# Tuning an antibody Fv against a carrier domain

The target is a carrier domain-containing protein from Actinocorallia, and the sequence used here may be just one domain of it.

Target sequence: MSSSESRSAARALIENSVDLAAVVDRLSDDDDLAFGGVDSGEIVRVGLRCEDVLGRPLTGDELAGLTSVRAVADLLEGAR

The binder is an antibody Fv, with VH and VL each numbered sequentially.

Starting design: VH: EVQLVQSGPELKKPGASVKVSCKASGYDFTKSEINWVRQAPGQGLEWMGWIFVAISKPTYADDFKGRFVFSLDTSVSTAYLQISSLKAEDTAVYYCEREHHRDNWGQGTLVTVSS VL: DIQVTQSPSSLSASVGDRVTITCITSTDVFNLVNWYQQKPGKVPKLLISGANTLRPGVPSRFSGSGSGTDFTLTISSLQPEDVATYYCLQAFRKPYTFGQGTKVEIK

Computed backbone of the complex, before any changes:
Amino acid sequence: MSSSESRSAARALIENSVDLAAVVDRLSDDDDLAFGGVDSGEIVRVGLRCEDVLGRPLTGDELAGLTSVRAVADLLEGAR
Amino acid sequence: EVQLVQSGPELKKPGASVKVSCKASGYDFTKSEINWVRQAPGQGLEWMGWIFVAISKPTYADDFKGRFVFSLDTSVSTAYLQISSLKAEDTAVYYCEREHHRDNWGQGTLVTVSS
Amino acid sequence: DIQVTQSPSSLSASVGDRVTITCITSTDVFNLVNWYQQKPGKVPKLLISGANTLRPGVPSRFSGSGSGTDFTLTISSLQPEDVATYYCLQAFRKPYTFGQGTKVEIK
Repeated sequence: MSSSESRSAARALIENSVDLAAVVDRLSDDDDLAFGGVDSGEIVRVGLRCEDVLGRPLTGDELAGLTSVRAVADLLEGAR
Repeated sequence: EVQLVQSGPELKKPGASVKVSCKASGYDFTKSEINWVRQAPGQGLEWMGWIFVAISKPTYADDFKGRFVFSLDTSVSTAYLQISSLKAEDTAVYYCEREHHRDNWGQGTLVTVSS
Repeated sequence: DIQVTQSPSSLSASVGDRVTITCITSTDVFNLVNWYQQKPGKVPKLLISGANTLRPGVPSRFSGSGSGTDFTLTISSLQPEDVATYYCLQAFRKPYTFGQGTKVEIK
């Protein structure tokens, strides 16, 4: 149950991690990032930016769980 | 076109404070990640930390925890660097820089701290 | 923190020479290395991102290579306008780390 602030932050973070930001505009909060056109290298960058925001490494489960805007937003909620 | 325009040079005495501004234009500032970079005279580039505008979250490199504060005014698309209790070794050019695959630098702000 | 060691600290070469500058990182940075050019009195300019991706408008004589911990910036034929200090940056994990810089001069 992420706030609208966390979902906006998640979208900004993902947009900043991909070559083509327009890909993110087409995603709903629950769309799978990979199926929506975010490649595996870009998803790794998303994870790295999440670590930067949280100030800690992600667990393997957290990294594997970065599959949607909502998943990223839920993770970022712990930062604020 | 993306621009980062910084405030003008500052001459300060030790113990004073300074606030450097970095005004962004040409993109959605609320999605910004802004880095701050220092360059002392004749020296290399030094990463100071960053601020994630979407959540107003600053993070500082270890050497810059304490007297250095990053802040925002989103109503004017501006990031700020404030340095308190200025020391002579704070004399440097301070840059703001937009992170990501499209790297944009402010023009730099010279802060001179001298007795 | 990830350490970045850049070499050489300075070099002097003739117009037309091939110039190489090396950065070594203390850990694998997954090719998240940027190269910057800073001409005297100017702001840094991004030349290469992701170890080997040339930025638009940068002359093709510049190239980047490497992987893991070892990265190289190459100028295939040095030109007078290439007089500058060059910096690598690991952009893998914050805090980001610049190399110490390499000052390139024409002799």

The site is mostly helical. One stretch runs from Ser8 to Ser17 and leads into a loop holding Val18 and Asp19. Another runs from Asp39 to Val53, mixing hydrophobic side chains with charged ones such as Arg45, Arg49 and Asp52. Binder residues always carry a VH or VL label, and unlabelled ones belong to the target.

Every structure and outcome here comes from computation, not measurement. Each design is built on and compared with the best so far, called the reference.

## Design 1: VH Lys31Tyr

Scored against the starting reference, VH Lys31Tyr is predicted to bind worse. In CDR-H1, VH Lys31 lies against Ala12, forms a salt bridge with Glu15 and hydrogen-bonds to Asn16 through its backbone. Tyrosine gives up the charge, a plausible cost, though the variant cannot be placed reliably enough to check.

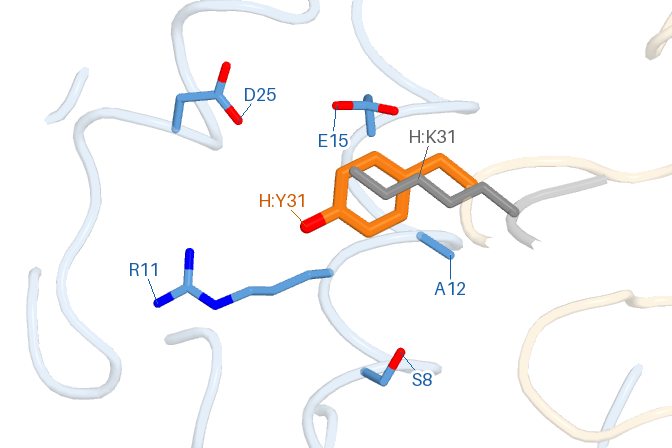
VH Lys31Tyr near Ala12 and Glu15, with the old side chain gray, the new one orange and target residues blue. In every panel, a dashed line is a polar contact in that particular model; some don't hold up in repeat predictions, and the text doesn't count them.

## Design 2: VH Trp50Val and VH Lys57Tyr

The VH Trp50Val, VH Lys57Tyr variant is predicted to bind far worse. In CDR-H2, VH Trp50 covers Asp52 and Val53, while VH Lys57 hydrogen-bonds to the Val53 backbone. The new arrangement is uncertain. Valine probably cannot fill the space of an indole, but either change could be responsible.

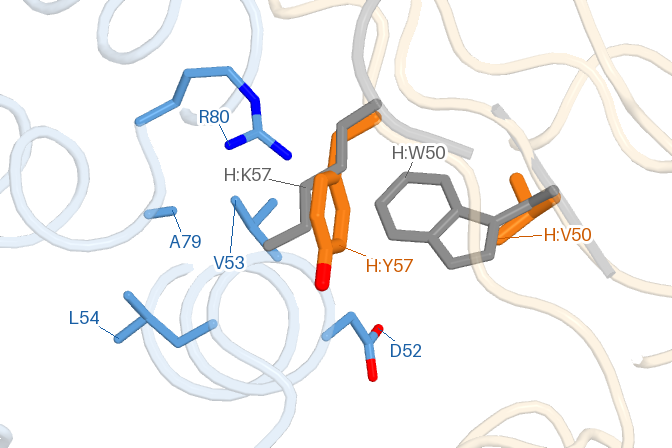
VH Trp50Val and VH Lys57Tyr near Asp52 and Val53, with the variant laid onto the earlier design's pose.

## Design 3: VH Ile55Val and VL Phe92Tyr

Bearing VH Ile55Val and VL Phe92Tyr, the binder is expected to bind more strongly. VH Ile55 only grazes Ala9, Val53 and Arg80, whereas the smaller valine settles against Met1 and Val53. In CDR-L3, VL Tyr92 keeps the phenylalanine's contact with Leu48.

Elsewhere, VH Trp50 loses Val53 and VH Phe52 loses Ala9, so the contacts do not clearly explain the gain. Both changes enter the reference.

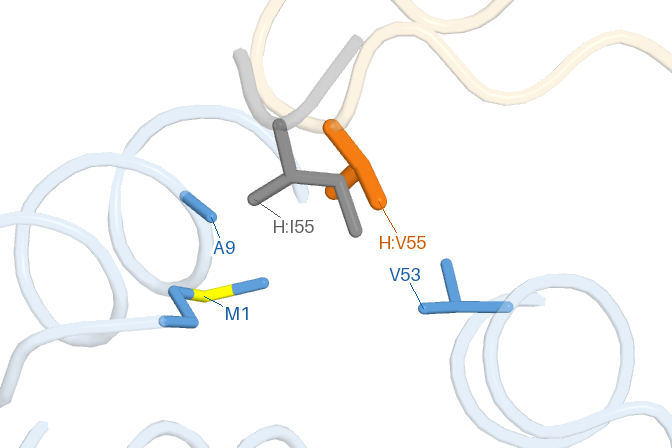
VH Ile55Val with Met1, Ala9 and Val53.

## Design 4: VH Lys57Tyr and VH Glu99Asp

Against the new reference, VH Lys57Tyr with VH Glu99Asp is judged far worse in predicted binding. VH Lys57 rests on Val53 and bonds to its backbone, while VH Glu99, in CDR-H3, just reaches Arg49. No dependable model emerges. Both designs containing VH Tyr57 fare badly, hinting that the flexible lysine suits this spot, but neither tests it alone.

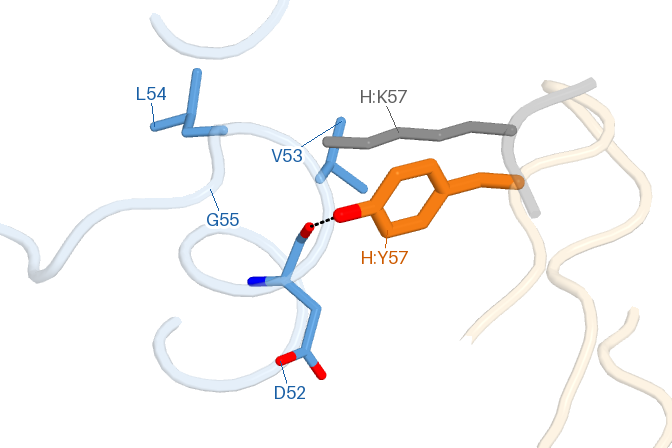
VH Lys57Tyr beside Asp52, Val53 and Leu54.

## Design 5: VH Lys31Tyr and VH Glu99Tyr

The VH Lys31Tyr, VH Glu99Tyr variant binds far worse in the prediction. It removes the lysine that pairs with Glu15 and swaps an acid near Arg49 for a bulky ring. Its placement is unreliable, and since VH Lys31Tyr already does poorly alone, the effect of VH Tyr99 is unclear.

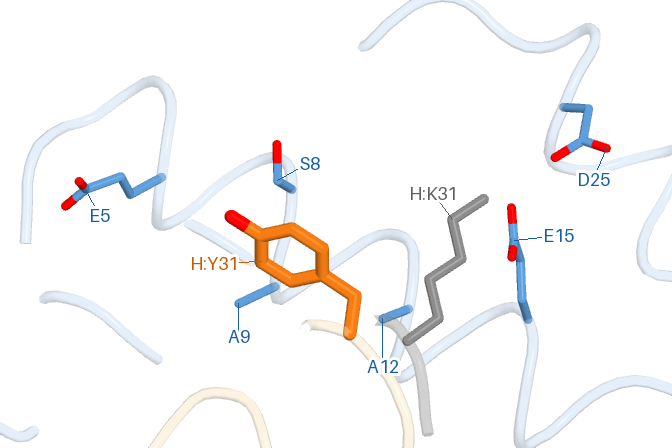
VH Lys31Tyr with Ser8, Ala12 and Glu15.

## Design 6: VH Lys31Asn and VH His101Ile

With VH Lys31Asn and VH His101Ile, the binder is expected to bind less strongly. VH Asn31 still touches Ala12, but the Glu15 salt bridge and the backbone bond to Asn16 disappear. VH Ile101 sits against Val18, where histidine only skimmed the loop.

VH Arg102 gains hydrogen bonds to the Val18 and Asp19 backbone, and VL Leu32 meets Arg45. The losses at VH 31 may outweigh these gains.

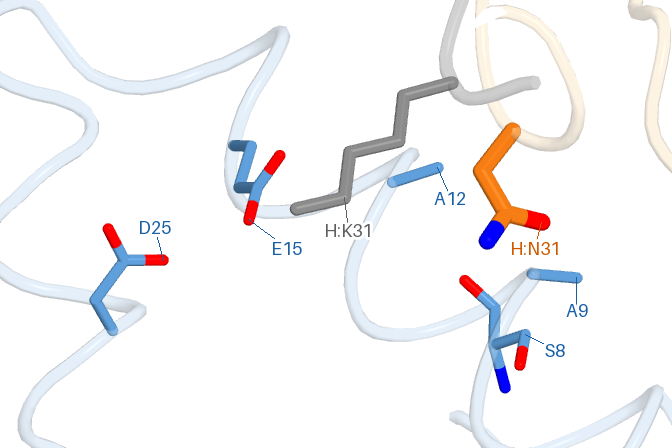
VH Lys31Asn with Ala12 and Glu15.

## Design 7: VH Glu33Trp

Compared with the reference, VH Glu33Trp has far worse predicted binding. VH Glu33 links both stretches of the site, hydrogen-bonding to Asn16 and forming a salt bridge with Arg49. The variant's structure is uncertain, but a large, neutral ring cannot replace that charge pair and may crowd this polar spot.

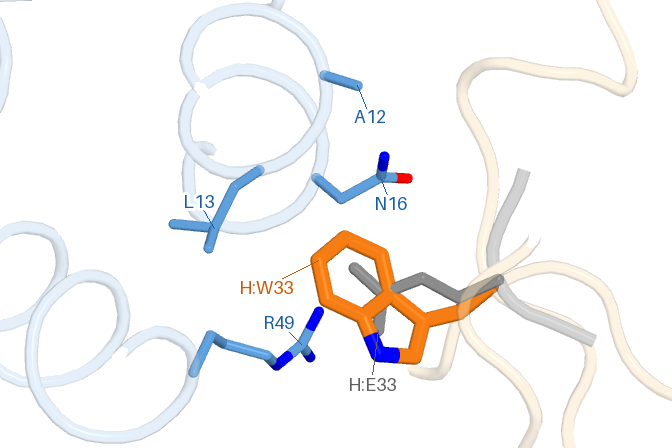
VH Glu33Trp with Leu13, Asn16 and Arg49.

## Design 8: VH Val55Leu and VL Lys94Ser

The VH Val55Leu, VL Lys94Ser variant is predicted to bind far better. VH Leu55 trades Met1 and Val53 for Ala9. VL Lys94 had a salt bridge with Asp52 but also sat close to the positive Arg49. Serine only brushes Asp52 and removes that likely repulsion.

VH Trp50 now hydrogen-bonds to Asp52 and regains Val53, and VH Phe52 regains Ala9, although VH Glu33 loses its bond to Asn16. A salt bridge may be worth little when it brings like charges together. Both changes are carried forward.

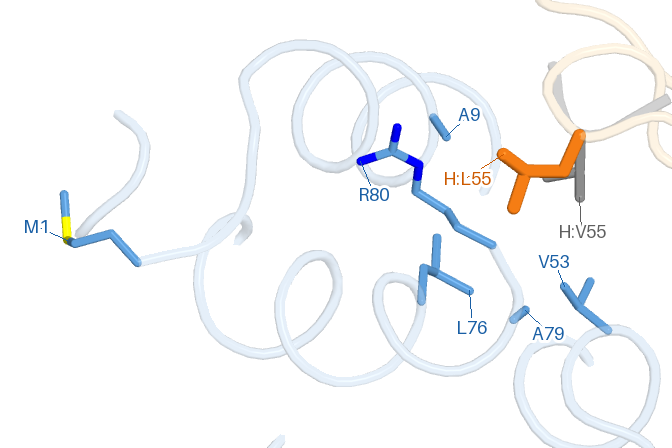
VH Val55Leu with Met1, Ala9 and Val53.

## Design 9: VH Phe52Tyr and VL Leu32Pro

Carrying VH Phe52Tyr and VL Leu32Pro, the binder is expected to bind far less strongly. VH Phe52 occupies a hydrophobic patch of Ala9, Ala12, Leu13 and Val53, and VL Leu32 leans on Arg45. Burying a hydroxyl could be costly, and proline could distort CDR-L1. Without a trustworthy model, both remain guesses.

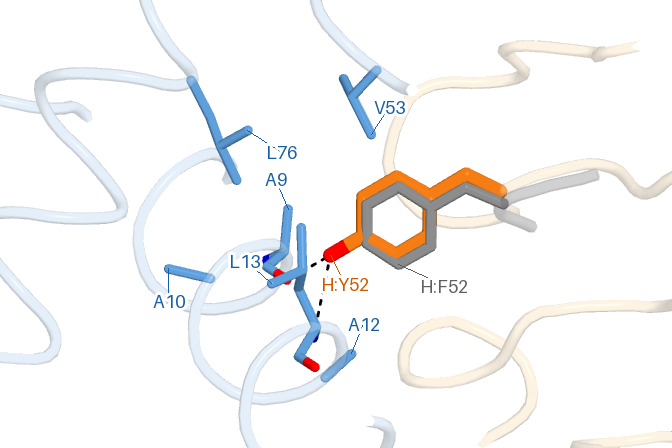
VH Phe52Tyr among Ala9, Ala12, Leu13 and Val53.

## Design 10: VL Tyr92Phe and VL Ser94Lys

Scored against the reference, VL Tyr92Phe with VL Ser94Lys is far worse in predicted binding. VL Phe92 keeps Leu48 but lets go of Val44, and VL Lys94 touches Asp52 without recovering its salt bridge. VH Glu33 bonds to Asn16 again, but VH Trp50 loses its bond to Asp52, VH Phe52 loses Leu13 and VH Glu99 loses Asn16.

These reversions leave VH Leu55 as the only difference from the start. At least one of the two VL changes in the reference therefore matters, perhaps by helping VH seat properly.

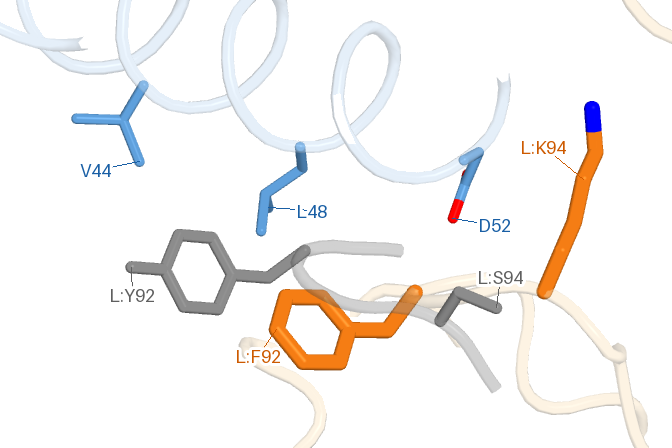
VL Tyr92Phe and VL Ser94Lys with Val44, Leu48 and Asp52.

## Design 11: VL Leu32Ile

The VL Leu32Ile variant binds better in the prediction. Both side chains lie against Arg45, so the contacts do not reveal why. Isoleucine branches closer to the backbone and may fit the arginine's hydrocarbon stem more snugly. It joins the reference.

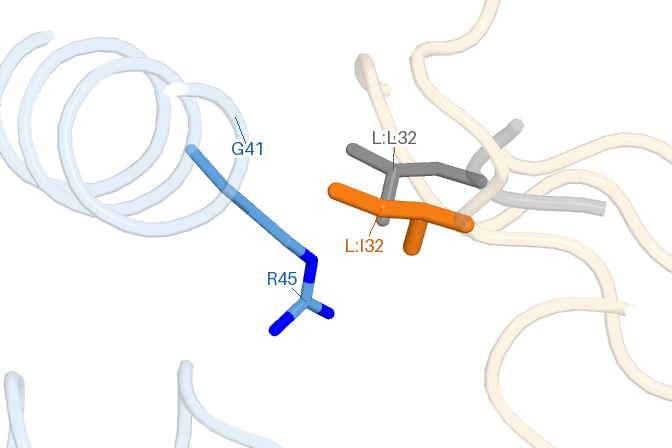
VL Leu32Ile with Gly41 and Arg45.

## Design 12: VH Lys31Glu and VL Thr53Ser

Bearing VH Lys31Glu and VL Thr53Ser, the binder is expected to bind far less strongly. VH 31 keeps its backbone bond to Asn16, and VL 53 stays at the fringe of Asp19. The lysine no longer has its salt bridge in this reference, but placing an acid near Glu15 could still be repulsive. The unchanged contacts cannot confirm this.

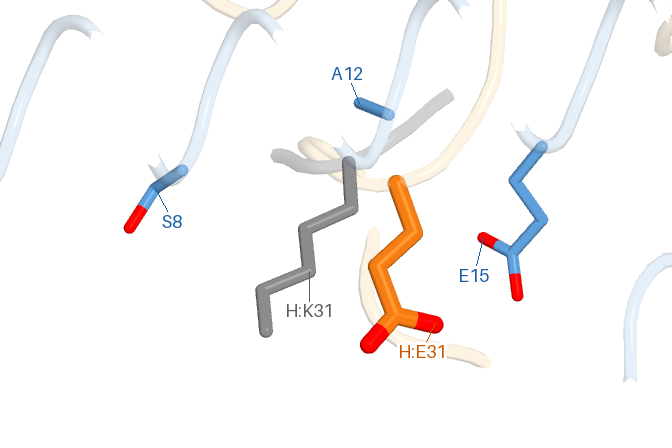
VH Lys31Glu with Ser8, Ala12 and Glu15.

## Design 13: VH Ser32Ala and VL Tyr92Arg

Set against the reference, VH Ser32Ala with VL Tyr92Arg is judged far worse in modelled binding. VH Ser32 has only a glancing contact with Asn16, while VL Tyr92 covers Val44 and Leu48. Arginine would bring positive charge to a hydrophobic patch beside Arg45. That is a plausible problem, but the pose is uncertain and the alanine may contribute.

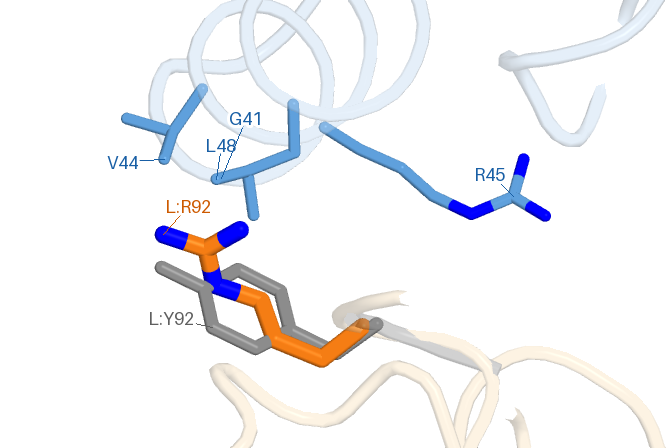
VL Tyr92Arg near Val44, Arg45 and Leu48, with the variant laid onto the earlier design's pose.

## Design 14: VH Thr59Asn and VL Tyr96Trp

The VH Thr59Asn, VL Tyr96Trp variant is predicted to bind far worse. VH Asn59 retains threonine's contact with Asp52. VL Trp96, however, loses tyrosine's hydrogen bond to Arg49 and makes only faint contact with it and Arg45.

VH Glu33 gains contact with Asn16, but VH Glu99 loses its bond there and VL Tyr92 slips off Val44. The missing hydroxyl is a likely cause, though it is not isolated.

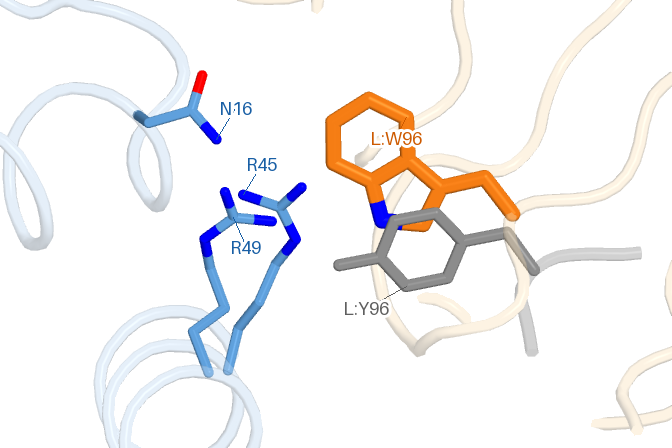
VL Tyr96Trp with Asn16, Arg45 and Arg49.

## Design 15: VH Thr59Asp

With VH Thr59Asp, the binder is expected to bind far less strongly. VH Thr59 sits against Asp52, so the change would bring two carboxylates together. Repulsion is the natural inference, although the variant cannot be positioned with confidence.

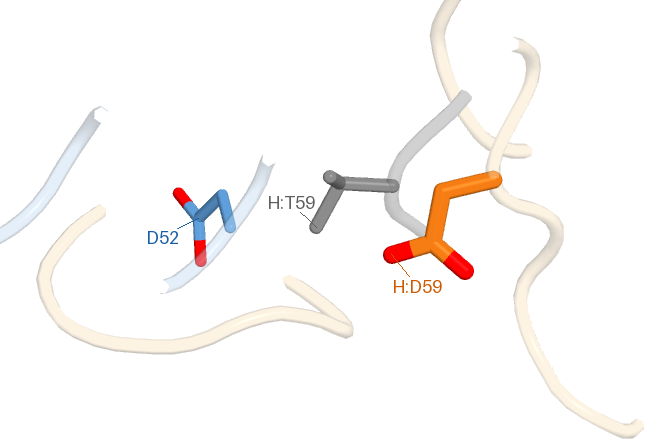
VH Thr59Asp beside Asp52.

## Design 16: VH His100Val and VL Tyr92Gln

Scored against the reference, VH His100Val with VL Tyr92Gln has better predicted binding. VH 100 is marginal to Arg45 with either side chain. VL Gln92 gives up Val44 but keeps Leu48, lies along Arg45 and hydrogen-bonds to the Gly41 backbone. Its neutral amide may suit this partly polar surface.

VL Phe30 takes over Val44, VL Asn31 bonds to Asp39 and VH His101 settles on Val18. Hydrogen bonds from VH Lys57 to the Ala79 backbone and from VH Glu99 to Asn16 are lost. Both changes are kept, and the credit cannot be divided.

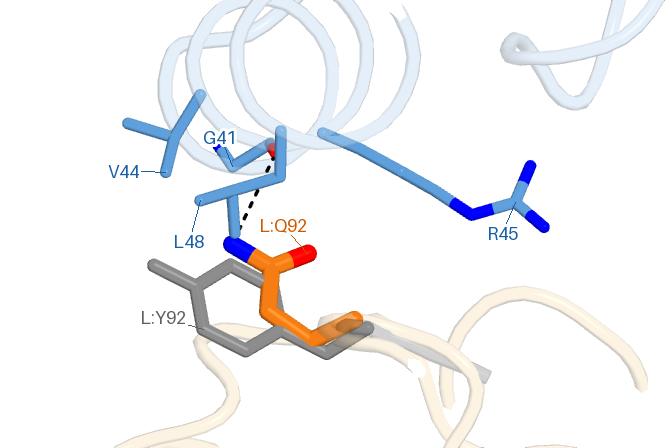
VL Tyr92Gln with Gly41, Val44, Arg45 and Leu48.

## The best design

Design 16 is the best overall, with a confidently modelled interface and far better predicted binding than the start. It carries VH Ile55Leu, VH His100Val, VL Leu32Ile, VL Phe92Gln and VL Lys94Ser.

Final design: VH: EVQLVQSGPELKKPGASVKVSCKASGYDFTKSEINWVRQAPGQGLEWMGWIFVALSKPTYADDFKGRFVFSLDTSVSTAYLQISSLKAEDTAVYYCEREVHRDNWGQGTLVTVSS VL: DIQVTQSPSSLSASVGDRVTITCITSTDVFNIVNWYQQKPGKVPKLLISGANTLRPGVPSRFSGSGSGTDFTLTISSLQPEDVATYYCLQAQRSPYTFGQGTKVEIK

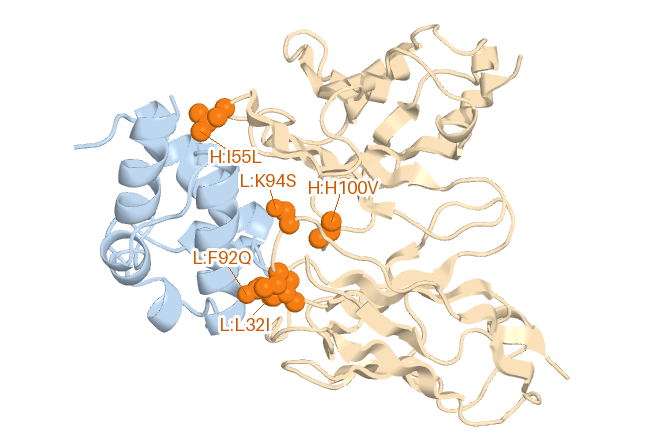
The whole final complex, with the target pale blue, the binder pale orange and side chains that differ from the start as orange spheres.

## What this target wants

The predictions favor hydrophobic cover for Ala9, Ala12, Leu13 and Val53, supplied by VH Phe52, VH Trp50 and VH Leu55. Around Arg49 they favor an acid at VH 33 and a tyrosine hydroxyl at VL 96. Beside Asp52, small neutral residues fit the models best, namely VH Thr59 and VL Ser94.

Along Gly41 to Leu48, the preferred combination is a branched hydrophobe at VL 32 and glutamine at VL 92. Lysine remains favored at VH 31 and, less certainly, at VH 57.

The predictions argue against bulky rings at VH 31 and VH 33, and against acids facing Glu15 or Asp52. They also suggest keeping positive charge at VL 92 and VL 94 away from Arg45 and Arg49. Preferences drawn from paired changes are the most tentative.